# Side-chain replacements in a minibinder against a DUF4219 protein

The target is a DUF4219 domain-containing protein from Brassicaceae.

Target sequence: MNPAFGLTTAFSNVDSIPMLNGSNFSEWKEHLLLVLALMDLDISILEERPDAVKYVDETKHWDRSNRISMLIMQIRIPPQFRGIIPEDVRTAKEYLAAVEKCYAKNEVSEVGKVTGEFCATKKPNESVREYIMRKMSVAAKLKKLGMHIPDHLVADMLLDSLPSEYDQLRKTCSLLQENWSTHELISHCVQEEDRFKREKKERDRASRKVISGTKRKNLED

Starting binder sequence: MSRAERRRYRRRVPFLYRTLAEHGDEYDDEELFLAWQVMSQQLGLSPEDLLEYIKLAIEDEEESEEESEEREGLVRGLKKLYEFIKRKMEQ

Every structure and binding outcome here is predicted by computation, not measured at the bench.

## 1. E31D

Problem: The starting binder is our template, the best design so far. How is E31D predicted to compare with it?

Solution: It probably underperforms the template by a wide margin. Glu31, in the binder's third helix, forms a salt bridge with target Arg67 and rests against Ile68. With aspartate, no reliable bound arrangement emerges. The charge is preserved but the side chain is one carbon shorter, which suggests that reach matters here.

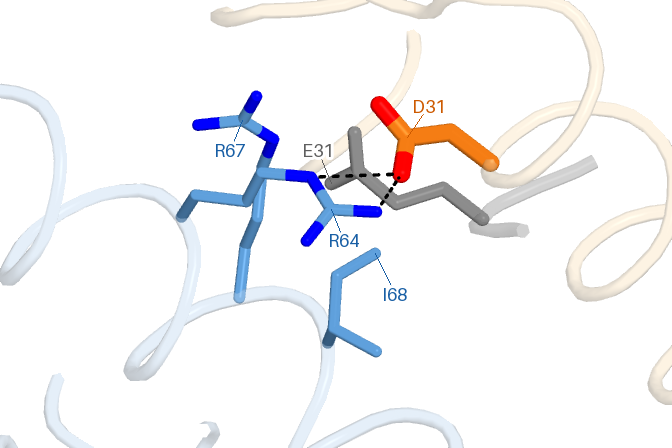
E31D beside target Arg64, Arg67 and Ile68, with the old side chain in gray, the new one in orange and target residues in blue. These views use one predicted model apiece and draw its polar contacts as dashes; the discussion ignores those that don't recur across predictions.

## 2. E31M

Problem: Is the predicted effect of E31M on affinity positive, negative or null?

Solution: Negative. Again the binder cannot be placed with confidence. Methionine is long and could in principle lie against target Ile68, but it has no charge to offer Arg67. Length alone appears insufficient.

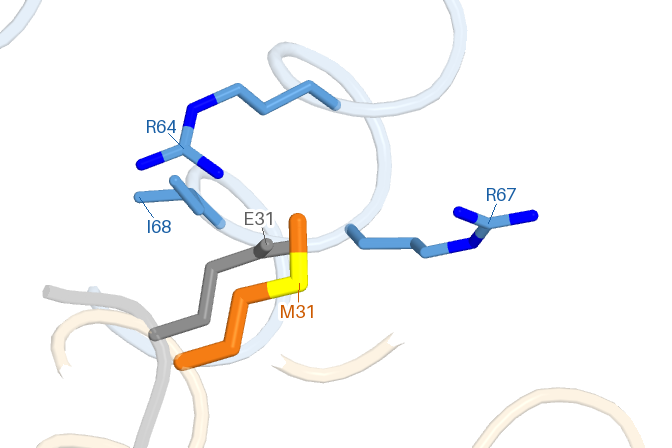
E31M with target Arg64, Arg67 and Ile68.

## 3. Q42I

Problem: Can anyone tell me whether Q42I improves the modelled affinity?

Solution: No, it drops. Binder Gln42, in the third helix, lies against target Pro79 and Arg82 and hydrogen-bonds to that arginine. The isoleucine candidate has no dependable pose to inspect. Its branched hydrocarbon side chain cannot form hydrogen bonds, a plausible reason for the decline.

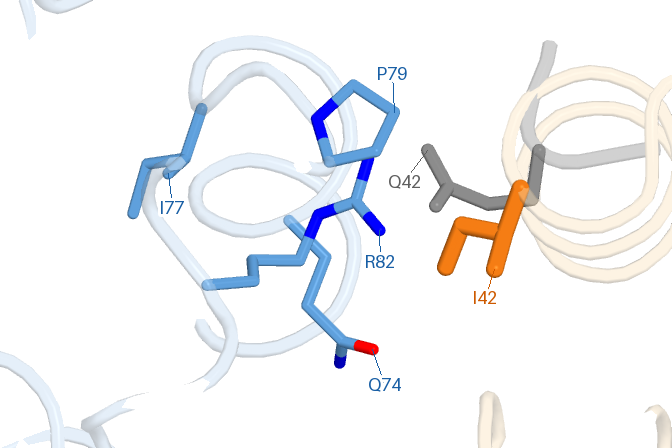
Q42I among target Gln74, Ile77, Pro79 and Arg82.

## 4. R7M

Problem: Is the R7M candidate expected to retain less affinity than the template?

Solution: No, it retains about the same. Arg7, in the binder's first helix, leans on target Gln177, whereas methionine finds no lasting partner. Binder Phe15 also loses touch with target Met70. Neither contact seems decisive, and the template stays unchanged.

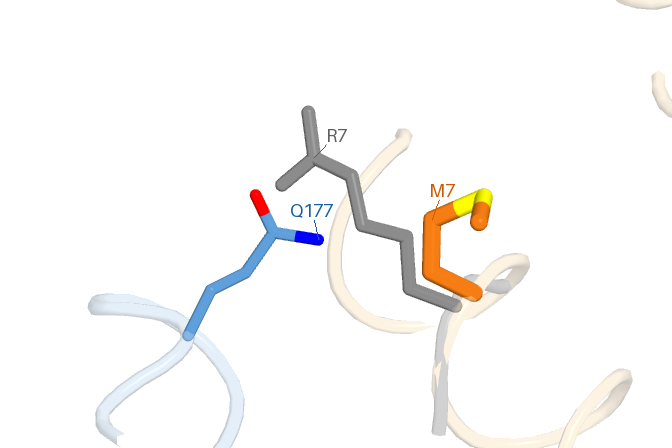
R7M near target Gln177.

## 5. E31A

Problem: Say whether E31A hurts or helps predicted binding.

Solution: It hurts. Alanine removes both the carboxylate that pairs with target Arg67 and most of the chain that meets Ile68, and the binder's placement becomes uncertain. Taken with aspartate and methionine, this suggests that position 31 needs negative charge and sufficient reach together.

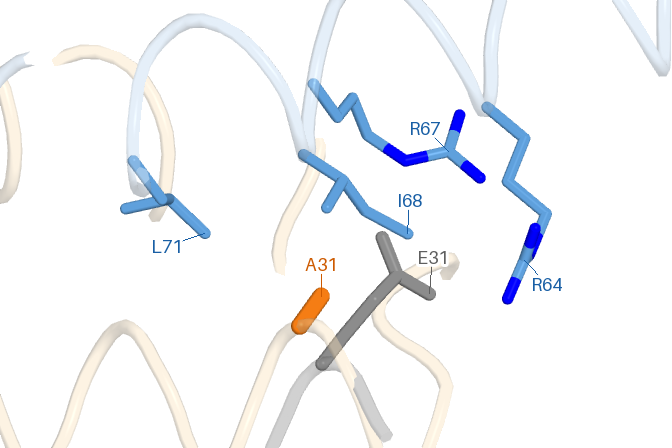
E31A with target Arg64, Arg67, Ile68 and Leu71.

## 6. Q91V

Problem: How should we expect Q91V to perform against the template?

Solution: It probably matches the template. This is the binder's last residue, and neither glutamine nor valine makes sustained contact with the target. Elsewhere, binder Ala4 and Phe15 part from target Ser174 and Met70, respectively, and binder Arg12 loses its salt bridge to target Asp160. These distant shifts have no obvious cause or apparent cost. Gln91 stays.

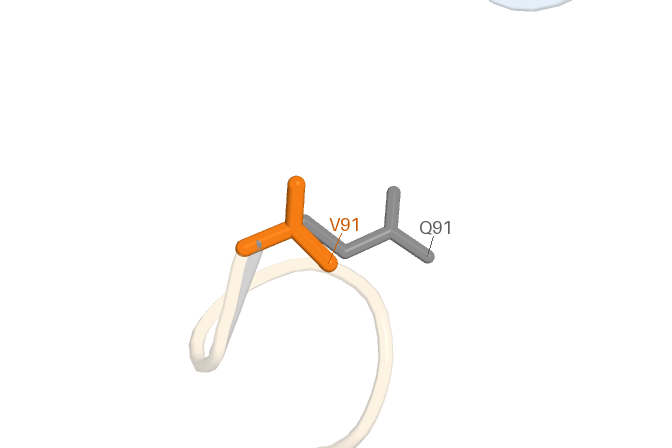
Q91V, with the old binder laid onto the new pose and no target residue near enough to draw.

## 7. A4L

Problem: Does A4L have a positive, negative or null effect on computed affinity?

Solution: Essentially null. Ala4, in the binder's first helix, sits against target Ser174, while leucine meets Gln177 and Glu178 instead. These polar neighbours presumably offer little reward for a larger hydrophobic group, and the template keeps alanine.

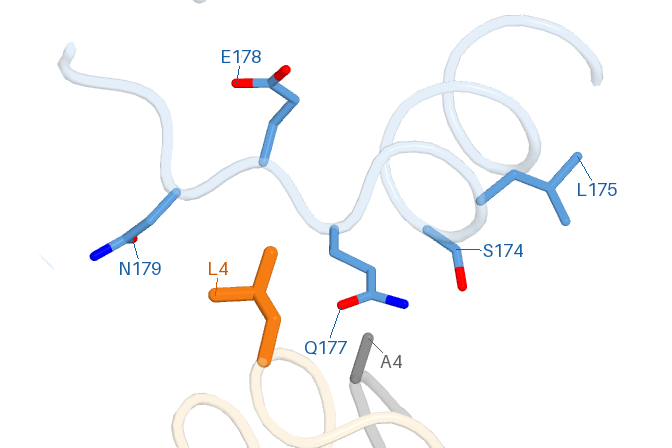
A4L beside target Ser174, Leu175, Gln177, Glu178 and Asn179.

## 8. R18K

Problem: Would you tell me whether R18K improves predicted affinity?

Solution: No, it falls. Arg18, in the binder's second helix, hydrogen-bonds to the backbone of target Glu87 and Val89 and lies against Arg90 despite their like charges. Lysine keeps the Glu87 bond and remains near that positive charge, but loses the Val89 bond and the packing. Arginine's broad, flat guanidinium group seems to matter beyond its charge.

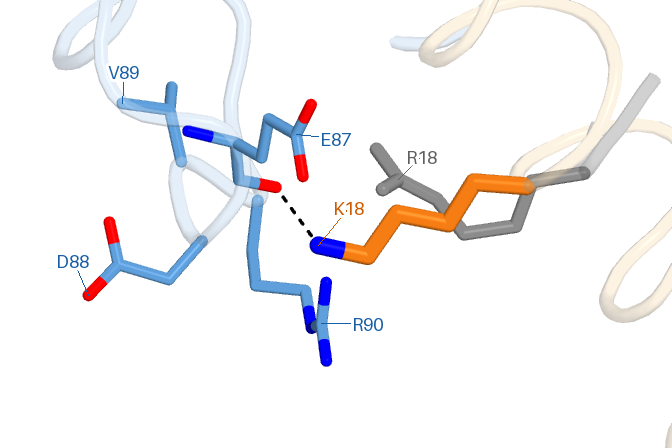
R18K with target Glu87, Asp88, Val89 and Arg90.

## 9. F15I

Problem: Does the F15I candidate hold less modelled affinity than the template?

Solution: No, it holds more. Phe15, in the binder's second helix, contacts target Met70 and Gln74, while isoleucine settles against Glu87 and Tyr95. The smaller, branched side chain may fit this site more comfortably, although binder Arg11 loses its salt bridge to target Asp156. F15I joins the template.

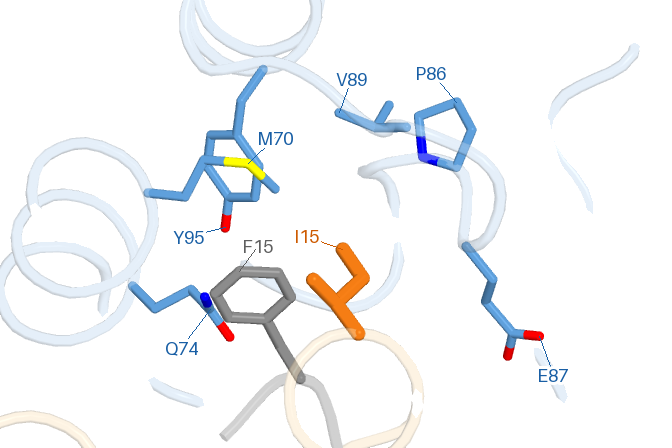
F15I among target Met70, Gln74, Pro86, Glu87, Val89 and Tyr95.

## 10. I15A

Problem: Is I15A expected to help binding or hurt it?

Solution: It hurts badly. Binder Ile15 nestles against target Glu87 and Tyr95, but alanine only grazes Gln74. A lone methyl group probably leaves the site underfilled. Of the side chains compared here, the one of intermediate size fares best, and Ile15 stays.

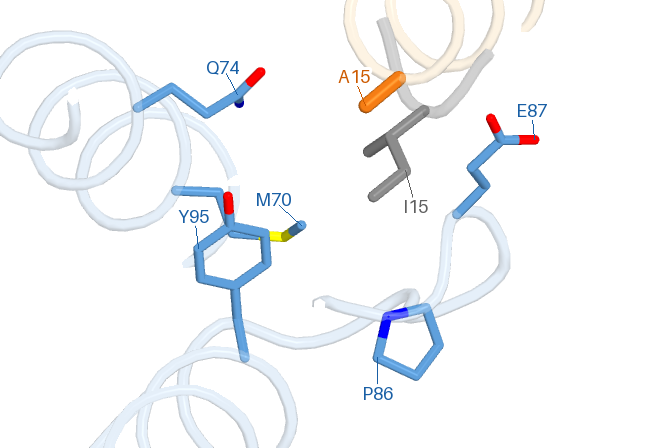
I15A with target Met70, Gln74, Pro86, Glu87 and Tyr95.

## 11. E5R

Problem: Evaluate the predicted performance of E5R relative to the template.

Solution: It probably outperforms the template. Glu5, in the binder's first helix, only brushes target Ser174, and arginine is similarly tentative along Ser174, Leu175, Leu176 and Gln177. Such faint contacts do not explain the gain. Reversing the charge might suit acidic target residues such as Glu178, but that is conjecture. E5R is carried forward with F15I.

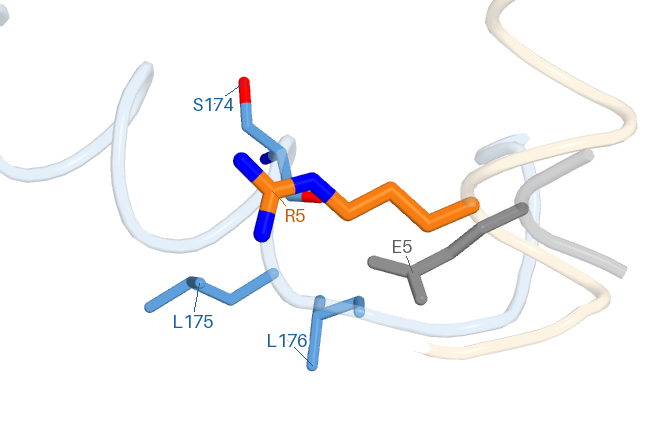
E5R near target Ser174, Leu175 and Leu176.

## 12. R18Y

Problem: Positive, negative or null: what does R18Y do to predicted affinity?

Solution: The effect is negative. Tyrosine still lies against target Arg90 but lacks arginine's hydrogen bonds to the Glu87 and Val89 backbone. Binder Glu22 also loses its salt bridge to target Arg90, and binder Leu34 its contact with target Ile72. Lysine keeps some bonding and tyrosine keeps the packing, so arginine's advantage may lie in supplying both.

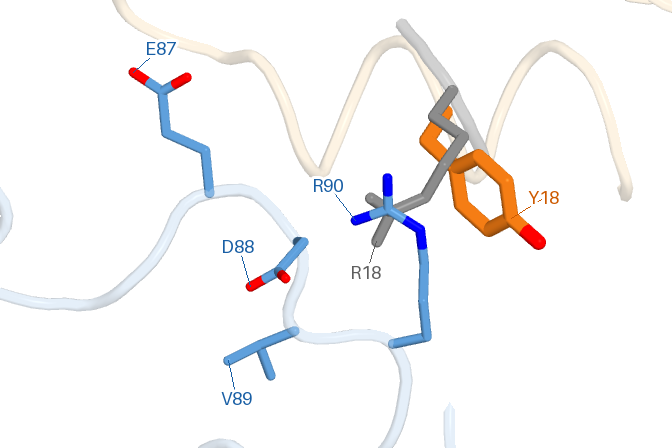
R18Y beside target Glu87, Asp88, Val89 and Arg90.

## 13. T19M

Problem: Who can say whether T19M improves computed affinity?

Solution: Yes, it improves. Thr19, in the binder's second helix, has no stable target contact, whereas methionine reaches target Arg67, Met70 and Leu71. Its long, flexible side chain probably covers nonpolar surface that threonine cannot. The gain comes even though target Arg67 loses its packing with binder His23 and its salt bridge with binder Glu26. The template now carries E5R+F15I+T19M.

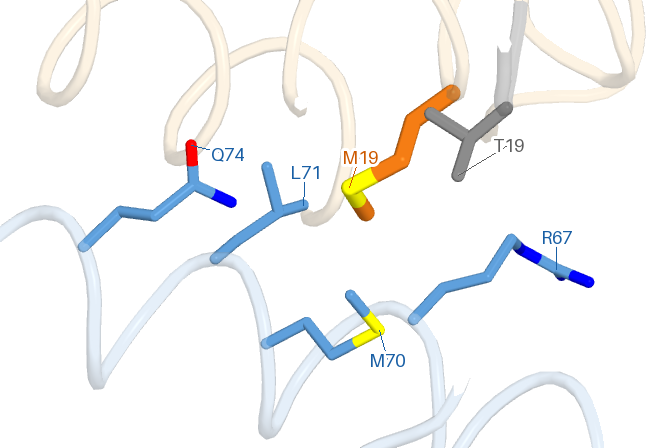
T19M with target Arg67, Met70, Leu71 and Gln74.

## 14. F33M

Problem: Is F33M predicted to leave the binder with less affinity than the template?

Solution: No, with about as much. Phe33, in the binder's third helix, touches Leu7 in a target loop, and methionine makes no persistent contact. That interaction apparently contributes little. The replacement is not adopted.

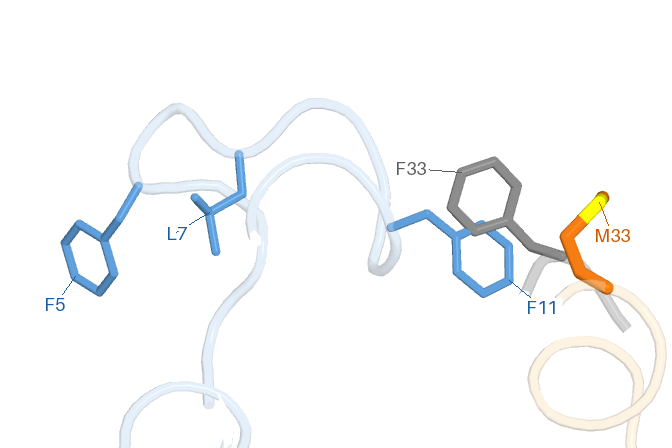
F33M near target Phe5, Leu7 and Phe11.

## 15. E30M

Problem: Say whether E30M helps or hurts modelled binding.

Solution: Neither, to any clear degree. Glu30, in the binder's third helix, rests on target Phe11 and forms a salt bridge with Arg64. Methionine contacts target Leu7 and Met39 instead, while binder Gln37 gains contact with target Phe11 and binder Leu34 loses it. Gains and losses may roughly cancel, and Glu30 stays.

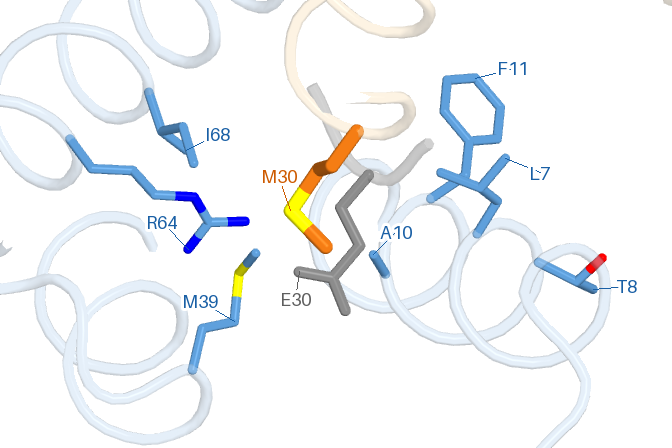
E30M among target Leu7, Phe11, Met39, Arg64 and their neighbours.

## 16. R7A

Problem: How is the R7A candidate expected to fare beside the template?

Solution: It probably matches it. In this template, binder Arg7 only skims target Gln177, and alanine has no regular partner. As with methionine earlier, the result suggests that this side chain does little at the interface. The template is unchanged.

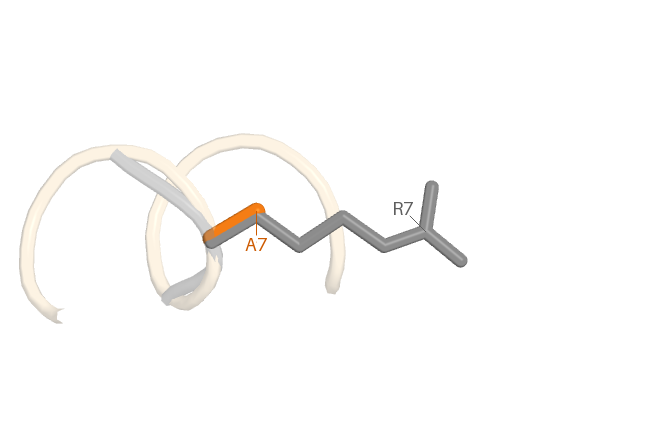
R7A, with the old binder superimposed on the new pose and no target residue close enough to show.

## The final design and what the target favors

The best design overall carries E5R+F15I+T19M. It is predicted to bind far better than the starting binder, and its interface is modelled with confidence.

Final binder sequence: MSRARRRRYRRRVPILYRMLAEHGDEYDDEELFLAWQVMSQQLGLSPEDLLEYIKLAIEDEEESEEESEEREGLVRGLKKLYEFIKRKMEQ

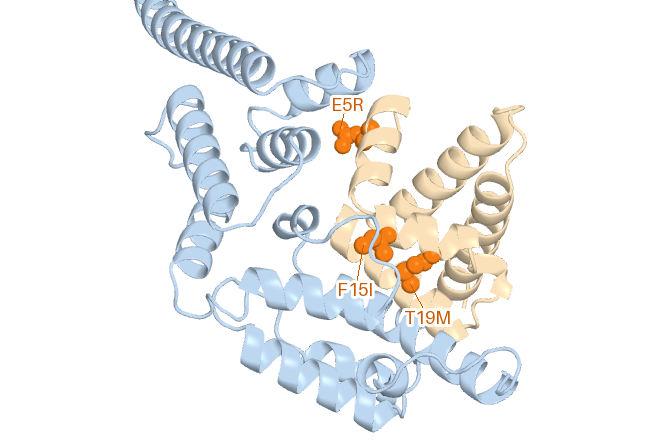
The whole final complex, with the target in pale blue, the binder in pale orange and the side chains that differ from the start as orange spheres.

The predictions favor well-fitted hydrophobic side chains against the target helix that includes Arg67 through Ile75. At binder position 15, isoleucine meets target Gln74, Glu87 and Tyr95 and does better than either bulky phenylalanine or tiny alanine. At position 19, methionine supplies the reach to target Arg67, Met70 and Leu71. Binder Leu34 and Val38 also cover target Leu71 and Ile75, though no candidate tests them.

Around that patch, the predictions favor particular polar groups: glutamate at binder position 31 to pair with target Arg67, arginine at 18 to hydrogen-bond to the backbone of target Glu87 and Val89, and glutamine at 42, which in the final complex bonds to the backbone of target Gln74 and Ile77. Arginine is preferred to glutamate at binder position 5, for uncertain reasons. Nearby, binder Arg8 and Arg12 pair with target Asp156 and Asp160, a contribution that remains untested.

The changes to avoid, by these predictions, are shortening or neutralizing binder Glu31, trimming Ile15 to alanine, and giving up the hydrogen bonds of Arg18 or Gln42. Even replacements that preserve charge can cost predicted affinity, as aspartate at 31 and lysine at 18 show. The replacements tried at binder positions 4, 7, 30, 33 and 91 make little computed difference.